# Shaping a minibinder for a DUF2652 domain-containing protein

The target is a DUF2652 domain-containing protein from Bacteroidota, and the sequence shown may be just one domain of it. The binder is a miniprotein of 85 residues.

Target sequence: MAEALYFMPDISGFSNFVNDTEIEHSIHIIAELLELLLDNNPLELQLVEIEGDALFMFSTKIPSYKELMQQTETMLEEFHRHTKEYDTKRICTCGSCKTTIDLDLKFLVHYGELTMIKVKNIIKPYGREVIQIHRLLKNQIPVQEYVLFTENMYMLYQDNMIESWTKKTEIYDLQNLNYFYKILDNIKLKVAKDSEIEAEKNEDITIPDATINKTFNANIQTIHRYLSELKYRHIWDKEVMRVEFDENEVNRVGTEHNCVLKLGTLKFETISRPSKDSLIYGEKTEGMILLRKFYYLVKLHSLDFNTTEVSLSLYLEYTFLGRLLKRSILKRITKMWQNKLESLHRVTKSVISQ

Starting binder: MRRLTSSQRKRLERLMRKIIRSMRNKRAKRRLERQKDRLYSSSSSSSSSIMSFAFALVLILKDDEDDDDEDIDELLDFLLFPSDQ

A model of the two together, with the target as the first chain:
């Protein structure tokens, strides 16, 4: 009879979804985090399946207590490092994106008999031991981040433990189940302190070469969504045939995409600048023959629920050849962006009226 | 400068011919017609040569205060947006 380690990292902490954007972004954020956990798997545990916001994993190789705890600590450190980095780079203000920093990670670990089921070409662990670890996802542990050992798991390691764990007994389907847990609060605090030391990056005071102002009959969040979600770019920017980007990633500072135009392809990078008083979106591109660098910033200011003041600033850095045509280039780019803003207004106004 | 596709080159050549034909400065027009004829007499003219001619045409036209039109805008777009093909 074979024995296995069963291992479940479980993500929690998202608030209730309010709209389709929050659902979509939560899927991408969770997918990124689950992939991160799979990439930080020094025990080489086998993935059985993804279960909502959790991974169900197993191995027939039973690690030492130190190796297991190192696995949990590595996953938890990388998890919180990622959510902190996302929070410093995010441009979306939806509930899912705002609460990514508050996500928690917990671990359930079980040791027991391994029984396999085969359904066509799928072979996976099945039976009482799998049921037991899944029952314990619902428990009475009073904290959000912990590692839980089933009784069998705890007894396997008890001679090698220096520290004590908290025991609990809960009733599931008329049966008492004992388990032990250890609180993991210190790792989240450690990552938070490191991030605060690095956080103070700041405002560019560069004077724009041109500014375009327009009042939109549209909601500020709708405008920001159409600007910042790359899947919408071709809808309002008629010069864009398509955008090539990672569809599994929520756009953030540093995200790159390719705008495919009739005359060629331009690579852009998202460069939003934090502002506490207004919602901002921007992008840059580099390396054109006439322009060493071009970037724009769009500032959005809500006047009321259906009315938004839009301020687009254009920034041009010319090559030597470009300086010979400086006025012509600025005039042309300003005209292009005036037309793009008018198209964005029509599209976002239509969303509200429907 | 970058290589143009066959379609882009034909469109650019057609555009420049149209722009030169409509020029009011006859001395500049005549000079540009001769340069155009020299350029087109070689069936193997490089994209660099065609783009250099386009740049020169825009440079001559940048001070023309009479018109701001879509043909000049399109010509400038060829200079701004390099092709990857």
């Amino acid at each position: 009879m074979a024995e296995a380690l069963y291992f479940m990292p479980d993500i929690s902490g998202f608030s209730n979804f309010v709209n389709d954007t929050e659902i979509e972004h939560s899927i991408h954020i969770i997918a990124e985090l689950l992939e991160l956990l799979l990439d930080n798997n020094p025990l080489e545990l086998q993935l059985v399946e993804i279960e909502g916001d959790a991974l169900f994993m197993f191995s027939t190789k039973i690690p030492s207590y130190k190796e297991l705890m190192q696995q949990t600590e590595t996953m938890l450190e990388e998890f919180h490092r990622h959510t902190k980095e996302y929070d410093t780079k995010r441009i979306c203000t939806c509930g899912s994106c705002k609460t990514t920093i508050d996500l928690d990670l917990k671990f359930l670990v079980h040791y027991g008999e391994l029984t396999m089921i085969k359904v066509k070409n799928i072979i996976k662990p099945y039976g009482r031991e799998v049921i037991q670890i899944h029952r314990l996802l619902k428990n009475q542990i009073p904290v959000q981040e912990y590692v839980l050992f089933t009784e069998n798991m705890y007894m396997l390691y008890q001679d090698n433990m220096i520290e004590s764990w908290t025991k609990k007994t809960e009733i599931y389907d008329l049966q008492n189940l004992n388990y032990f847990y250890k609180i993991l609060d210190n790792i989240k605090l450690k990552v938070a302190k490191d991030s605060e030391i690095e956080a103070e990056k700041n405002e560019d005071i560069t004077i724009p070469d041109a500014t375009i102002n327009k009042t939109f009959n549209a909601n500020i969040q709708t405008i920001h969504r159409y600007l910042s979600e790359l899947k919408y770019r071709h809808i309002w920017d008629k010069e864009v045939m398509r955008v090539e980007f990672d569809e599994n990633e929520v756009n953030r500072v540093g995200t790159e995409h390719n705008c495919v135009l009739k005359l060629g392809t331009l690579k852009f990078e998202t460069i939003s600048r934090p502002s506490k008083d207004s919602l901002i979106y921007g992008e840059k591109t580099e390396g054109m023959i006439l322009l060493r660098k071009f970037y724009y910033l769009v500032k959005l200011h809500s006047l009321d629920f259906n009315t938004t003041e839009v301020s687009l600033s254009l920034y041009l850095e010319y090559t030597f050849l470009g300086r010979l045509l400086k006025r012509s280039i600025l005039k042309r780019i300003t005209k292009m962006w005036q037309n793009k803003l008018e198209s964005l207004h029509r599209v976002t106004k239509s969303v509200i009226s429907q | 400068m970058r290589r143009l596709t066959s379609s882009q080159r034909k469109r650019l050549e057609r555009l420049m011919r149209k722009i030169i034909r409509s020029m009011r400065n006859k001395r500049a027009k005549r000079r540009l017609e001769r340069q155009k004829d020299r350029l087109y007499s070689s069936s193997s003219s490089s994209s660099s040569s065609i783009m250099s001619f386009a740049f020169a045409l825009v440079l001559i036209l940048k001070d023309d205060e009479d018109d701001d039109d879509e043909d000049i805008d399109e010509l400038l777009d060829f200079l701004l947006f390099p092709s990857d093909q």

The site on the target has two parts. A helical stretch from Leu321 to Met336 mixes hydrophobic side chains with lysines and arginines. Beside it lie strands and loops, spanning Leu261 to Leu266 and Gly287 to Leu290.

All structures and binding effects described here are computed predictions, and none is a laboratory measurement. Each round makes one mutation in the running best, which at first is the starting binder, and compares the two.

## Helices 3 and 4 of the binder

Problem: Round 1 makes the mutation Lys62→Gln in binder helix 3. How does it compare with the starting design?

Solution: The mutant is expected to be a stronger binder and becomes the running best. Lys62 hydrogen-bonds to the backbone of target Leu324 and packs against Leu325. Gln62 keeps those interactions and adds a hydrogen bond to target Ser328 and a backbone hydrogen bond with Arg327, although binder Leu76 loses touch with target Ile329. A neutral amide can both donate and accept hydrogen bonds, and it probably suits this lysine- and arginine-rich stretch better than another positive charge does.

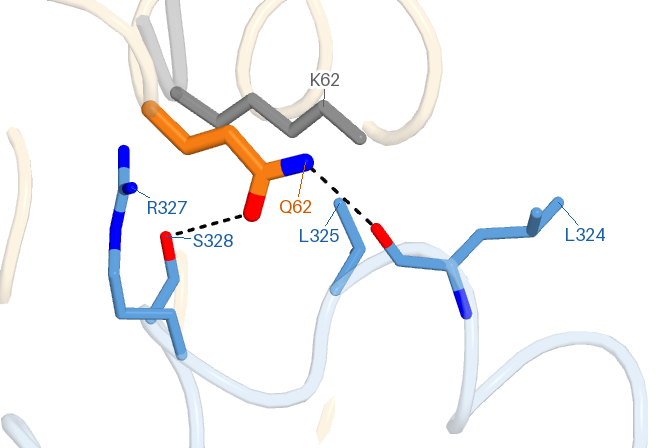
Lys62→Gln is shown with the old side chain in gray, the new one in orange, and target Leu324, Leu325, Arg327 and Ser328 in blue. In every panel, a dashed line is a polar contact in that particular model; the text follows the consensus of the predictions, so the two can differ.

Problem: Round 2 tries Leu76→Ala in binder helix 4. What is the predicted effect?

Solution: It is predicted to impair binding severely, and the running best stands. Leu76 rests against target Ser328 and Arg332. With alanine, the binder cannot be placed on the target with confidence, so there are no reliable new contacts to compare. A methyl group is presumably too small to fill the space that leucine occupies.

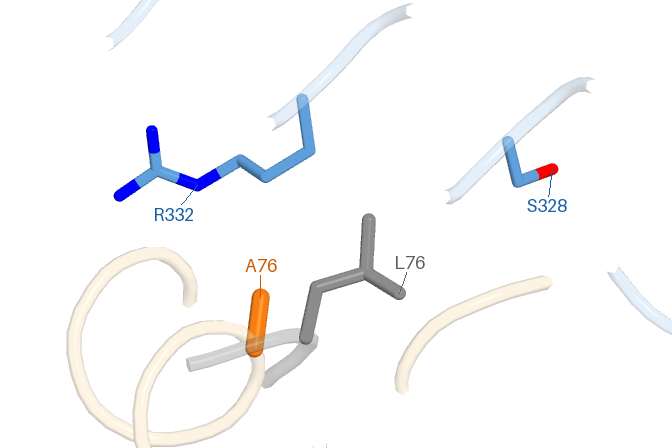
Leu76→Ala is shown beside target Ser328 and Arg332.

## The binder's loops and helix 2

Problem: Round 3 introduces Ser83→Asp in the binder's C-terminal tail. How does the design fare?

Solution: It comes out ahead in the prediction, so Asp83 is carried forward with Gln62. Ser83 has no consistent contact with the target, and Asp83 only grazes target Leu263, Gly264 and Thr265. Such light contact does not really explain the gain. The aspartate may help position the tail, or its charge may suit a generally basic site.

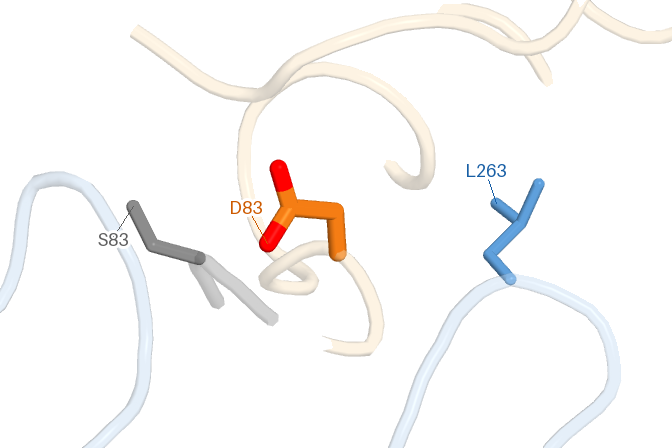
Ser83→Asp is shown near target Leu263, with the old binder laid onto the new pose.

Problem: What follows from Pro82→Tyr, the round 4 mutation in the same tail?

Solution: This design is expected to be a much weaker binder and is set aside. Pro82 lies against target Leu266, whereas Tyr82 meets Ile289 and the whole binder shifts. Binder Ala54, Leu57 and Val58 pick up contacts with the target's helical leucines. However, binder Phe55 comes away from target Leu290 and Leu325, and binder Arg2 loses its hydrogen bond to the Leu263 backbone. Proline's compact ring restricts the backbone, so a bulky, freer tyrosine may disturb how the tail is seated.

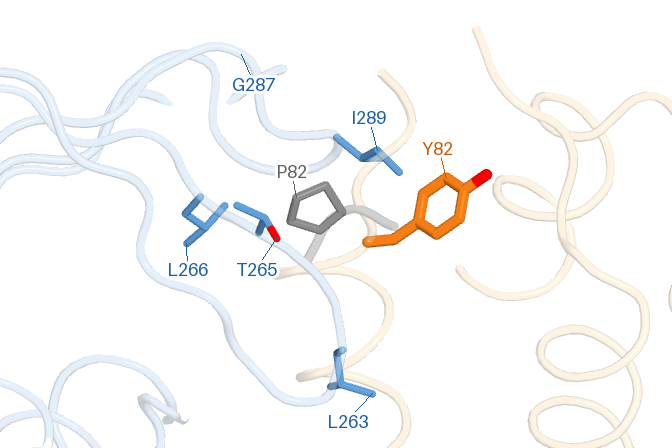
Pro82→Tyr is shown among target Leu263, Thr265, Leu266, Gly287 and Ile289.

Problem: Round 5 makes Asp67→Met in the binder loop between helices 3 and 4. Where does it land against the running best?

Solution: It comes out far behind in the prediction and is not kept. Asp67 packs against target Lys331 and forms a salt bridge with it, while Met67 finds no lasting partner. An uncharged side chain cannot replace that ion pair, which is a likely reason for the loss.

There are distant changes too. Binder Asp84 loses its hydrogen bonding to target Thr265, and binder Leu80 trades its backbone-to-backbone hydrogen bond with target Ile289 for packing against Leu290.

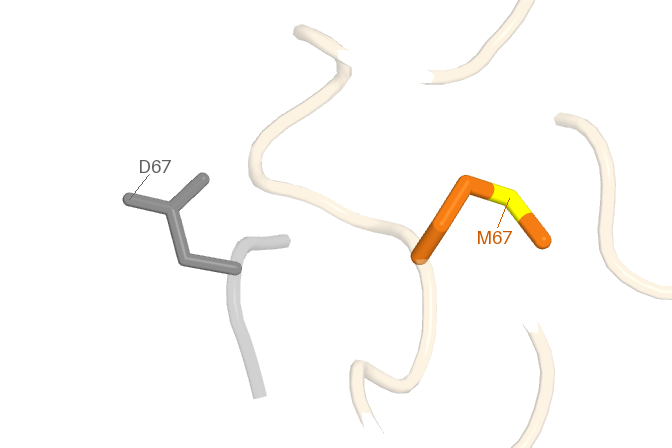
Asp67→Met is shown with the old binder laid onto the new pose and no target residue near enough to draw.

Problem: In round 6 the mutation is Leu39→Val, in binder helix 2. What does the prediction say?

Solution: The mutation is predicted to impair binding, so Leu39 stays. Neither side chain makes regular contact with the target, which leaves no direct explanation. Valine is shorter and less inclined to form a helix, so it may affect the binder's own fold. Farther off, binder Leu80 makes the same trade as in round 5, and Asp84 loses its hydrogen bond to the backbone of target Thr265.

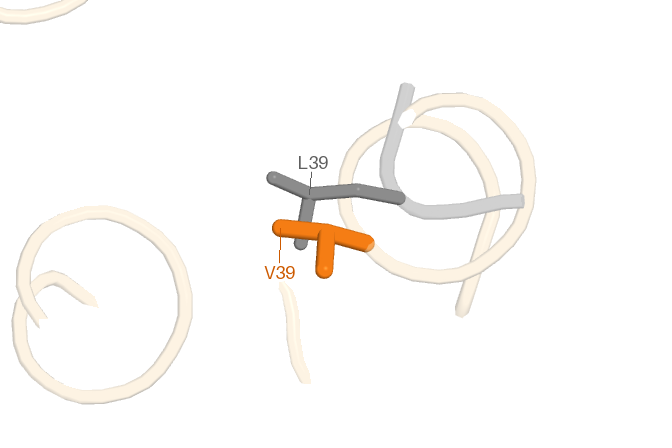
Leu39→Val is shown with no target residue within drawing range.

Problem: Round 7 tests Arg2→Met in the binder's N-terminal loop. How does it compare?

Solution: The mutant is expected to be a weaker binder, and the running best is unchanged. Arg2 packs against target Leu263 and Ile289 and hydrogen-bonds to the Leu263 backbone. Met2 retains only the Ile289 contact. Binder Phe81 also loses Leu263, Asp84 loses a hydrogen bond to target Thr265, and Leu80 again exchanges its Ile289 bond for Leu290 packing. Methionine can mimic arginine's nonpolar stem but lacks its hydrogen-bond-donating tip, which seems to matter here.

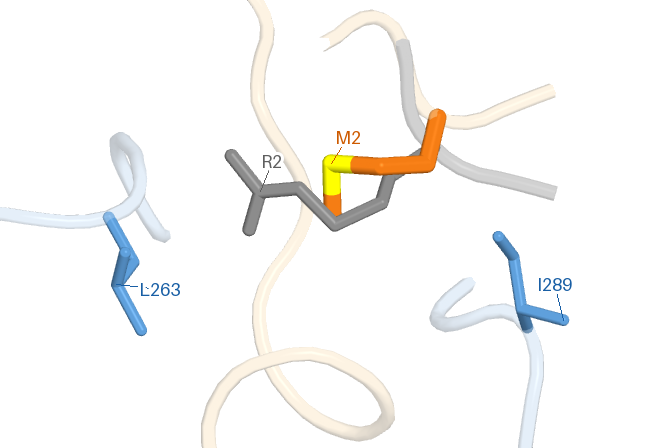
Arg2→Met is shown next to target Leu263 and Ile289.

## Along helices 3 and 4

Problem: Round 8 places Ser48→Arg in binder helix 3. What is the outcome?

Solution: It comes out about level in the prediction and is not adopted. Neither Ser48 nor Arg48 engages the target in a sustained way. The position appears to lie outside the interface, where even a long, charged side chain makes little difference.

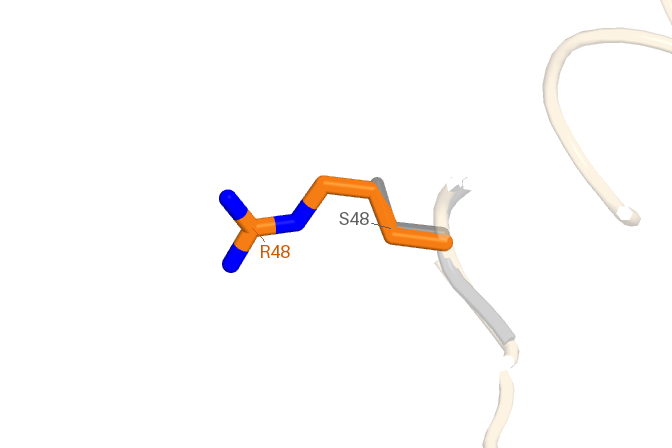
Ser48→Arg is shown with no target residue close enough to appear.

Problem: How does Leu79→Phe, in binder helix 4, fare in round 9?

Solution: It is predicted to impair binding greatly and is dropped. Leu79 only brushes target Ile289, Leu290 and Leu325, while Phe79 packs properly against Leu290. Yet binder Asp63 loses its salt bridge with target Arg327, and Asp67 loses both its packing and its salt bridge with Lys331. Binder Asp69 pairs with Lys331 instead. The rigid ring may fit poorly enough to displace the acidic loop, so firmer local packing need not mean a better interface.

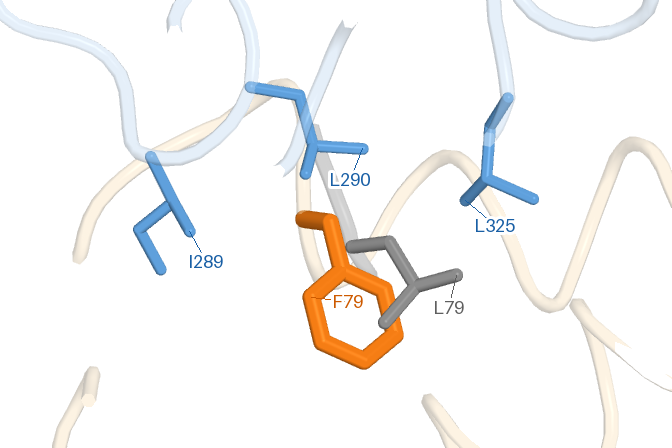
Leu79→Phe is shown with target Ile289, Leu290 and Leu325.

Problem: Round 10 makes Gln62→Glu in binder helix 3. What is expected of this design?

Solution: It is expected to be a far weaker binder, and Gln62 is retained. Glu62 still packs against target Leu325 and hydrogen-bonds to Ser328, now including that residue's backbone. It lacks glutamine's bond to the Leu324 backbone and the backbone bond with Arg327. Binder Asp67 also parts from target Lys331, and Leu80 swaps its Ile289 bond for Leu290 packing.

Lysine and glutamine can both donate a hydrogen bond to a backbone carbonyl, which a charged glutamate cannot do. Taken together, the variants suggest that position 62 wants a donor, preferably a neutral one, even with basic target residues nearby.

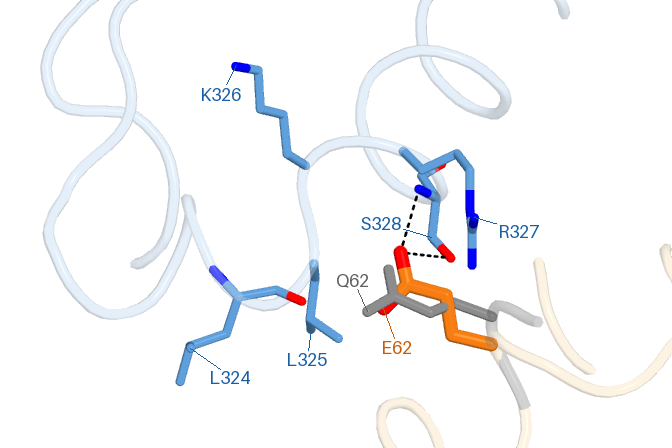
Gln62→Glu is shown alongside target Leu324, Leu325, Lys326, Arg327 and Ser328.

Problem: Round 11 tries Leu79→Met in binder helix 4. How does it measure up?

Solution: The design comes out behind in the prediction, though by less than the phenylalanine variant, and Leu79 remains. Like leucine, Met79 just skims target Ile289, Leu290 and Leu325, so the contacts do not account for the difference. Since both hydrophobic replacements lose ground, leucine's particular branched shape may be what fits here.

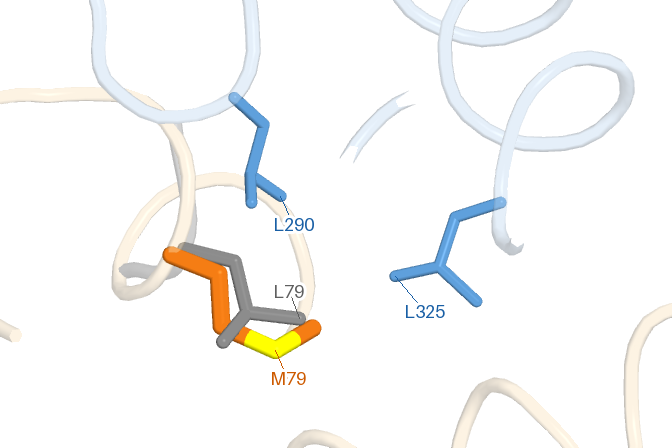
Leu79→Met is shown near target Leu290 and Leu325.

## The N-terminal loop and the interface helices

Problem: Round 12 introduces Arg2→His in the binder's N-terminal loop. What does this do?

Solution: It is predicted to impair binding and is not carried forward. Like Met2, His2 keeps the contact with target Ile289 but loses arginine's packing and backbone hydrogen bond with Leu263. Binder Phe81 lets go of target Leu263, Pro82 lets go of Leu266, and Leu80 replaces its Ile289 bond with Leu290 packing. Histidine can donate a hydrogen bond but is shorter than arginine, so the position probably needs reach as well as a donor.

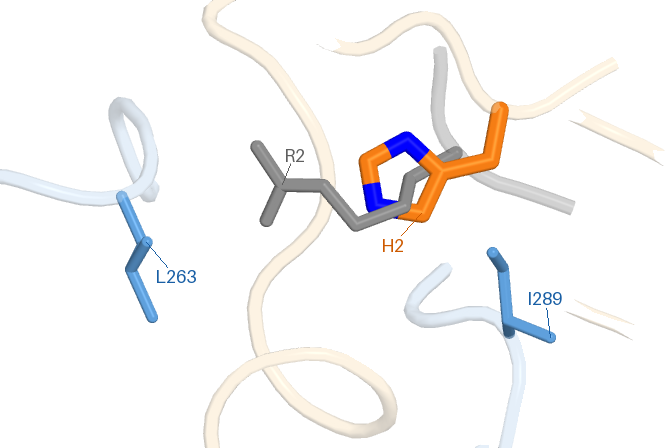
Arg2→His is shown beside target Leu263 and Ile289.

Problem: In round 13, binder helix 4 receives Asp77→Tyr. What is the result?

Solution: The mutant comes out a long way behind in the prediction and is discarded. Asp77 forms a salt bridge with target Arg332, whereas the tyrosine variant yields no trustworthy bound arrangement. The lost negative charge, the added bulk or both could be responsible.

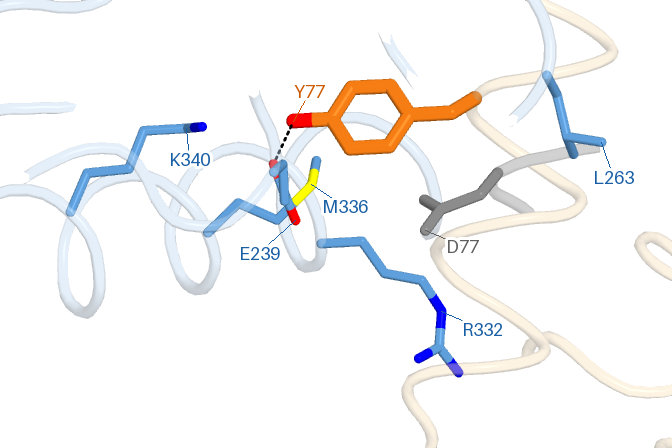
Asp77→Tyr is shown with target Glu239, Leu263, Arg332, Met336 and Lys340.

Problem: Round 14 makes Val58→Leu in binder helix 3. How does it compare with the running best?

Solution: Predicted binding is essentially unchanged, so Val58 stays. Both side chains pack against target Leu325. Binder Gln62 gains a hydrogen bond to the backbone of target Ser328, and binder Leu76 regains Ile329, but these additions bring no clear benefit. The position seems to accept either aliphatic side chain.

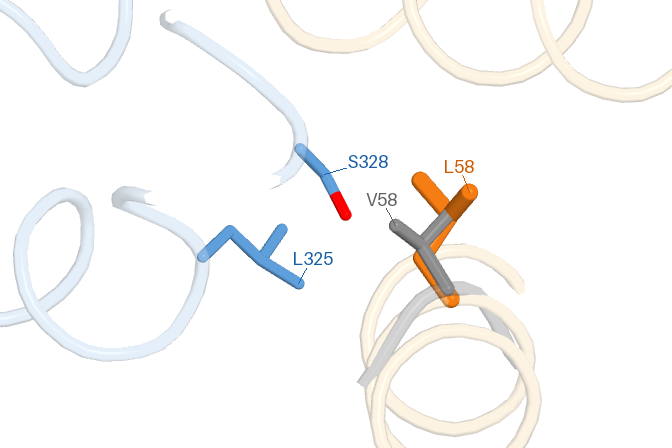
Val58→Leu is shown with target Leu325 and Ser328.

## The whole interface

The best design overall is the one from round 3, carrying Lys62→Gln and Ser83→Asp. It is expected to be a stronger binder than the starting design, and its interface is predicted with confidence.

Final binder: MRRLTSSQRKRLERLMRKIIRSMRNKRAKRRLERQKDRLYSSSSSSSSSIMSFAFALVLILQDDEDDDDEDIDELLDFLLFPDDQ

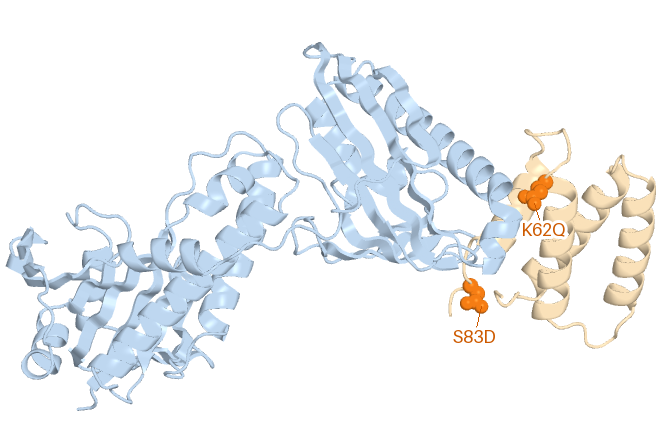
The final complex is shown with the target in pale blue, the binder in pale orange, and the side chains that differ from the start as orange spheres.

Against this target, the predictions favor hydrophobic packing bordered by acidic side chains and well-placed hydrogen bonds. Binder Phe55, Val58 and Leu59 cover the leucine patch around target Leu325. Binder Phe78, Leu80 and Phe81 pack against the strands, loops and adjoining helix, with the Leu80 backbone bonded to target Ile289. Of these positions only 58 is varied, and valine and leucine do about equally well there. Leucine is favored at 76 and 79, and proline at 82.

Binder Asp63, Asp67, Asp73 and Asp77 pair with target Arg327, Lys331, Arg332 and Lys335, and the mutations at 67 and 77 support keeping those positions acidic. The predictions also favor a neutral hydrogen-bond donor at 62, arginine's long donor at 2, and aspartate over serine at 83, next to where Asp84 bonds to target Thr265.

They argue against shrinking Leu76, putting a negative charge at 62, replacing Asp67 with methionine, or placing aromatic rings at 77, 79 or 82. Methionine at 79, methionine or histidine at 2, and valine at 39 carry smaller predicted costs, the last despite lying away from the target.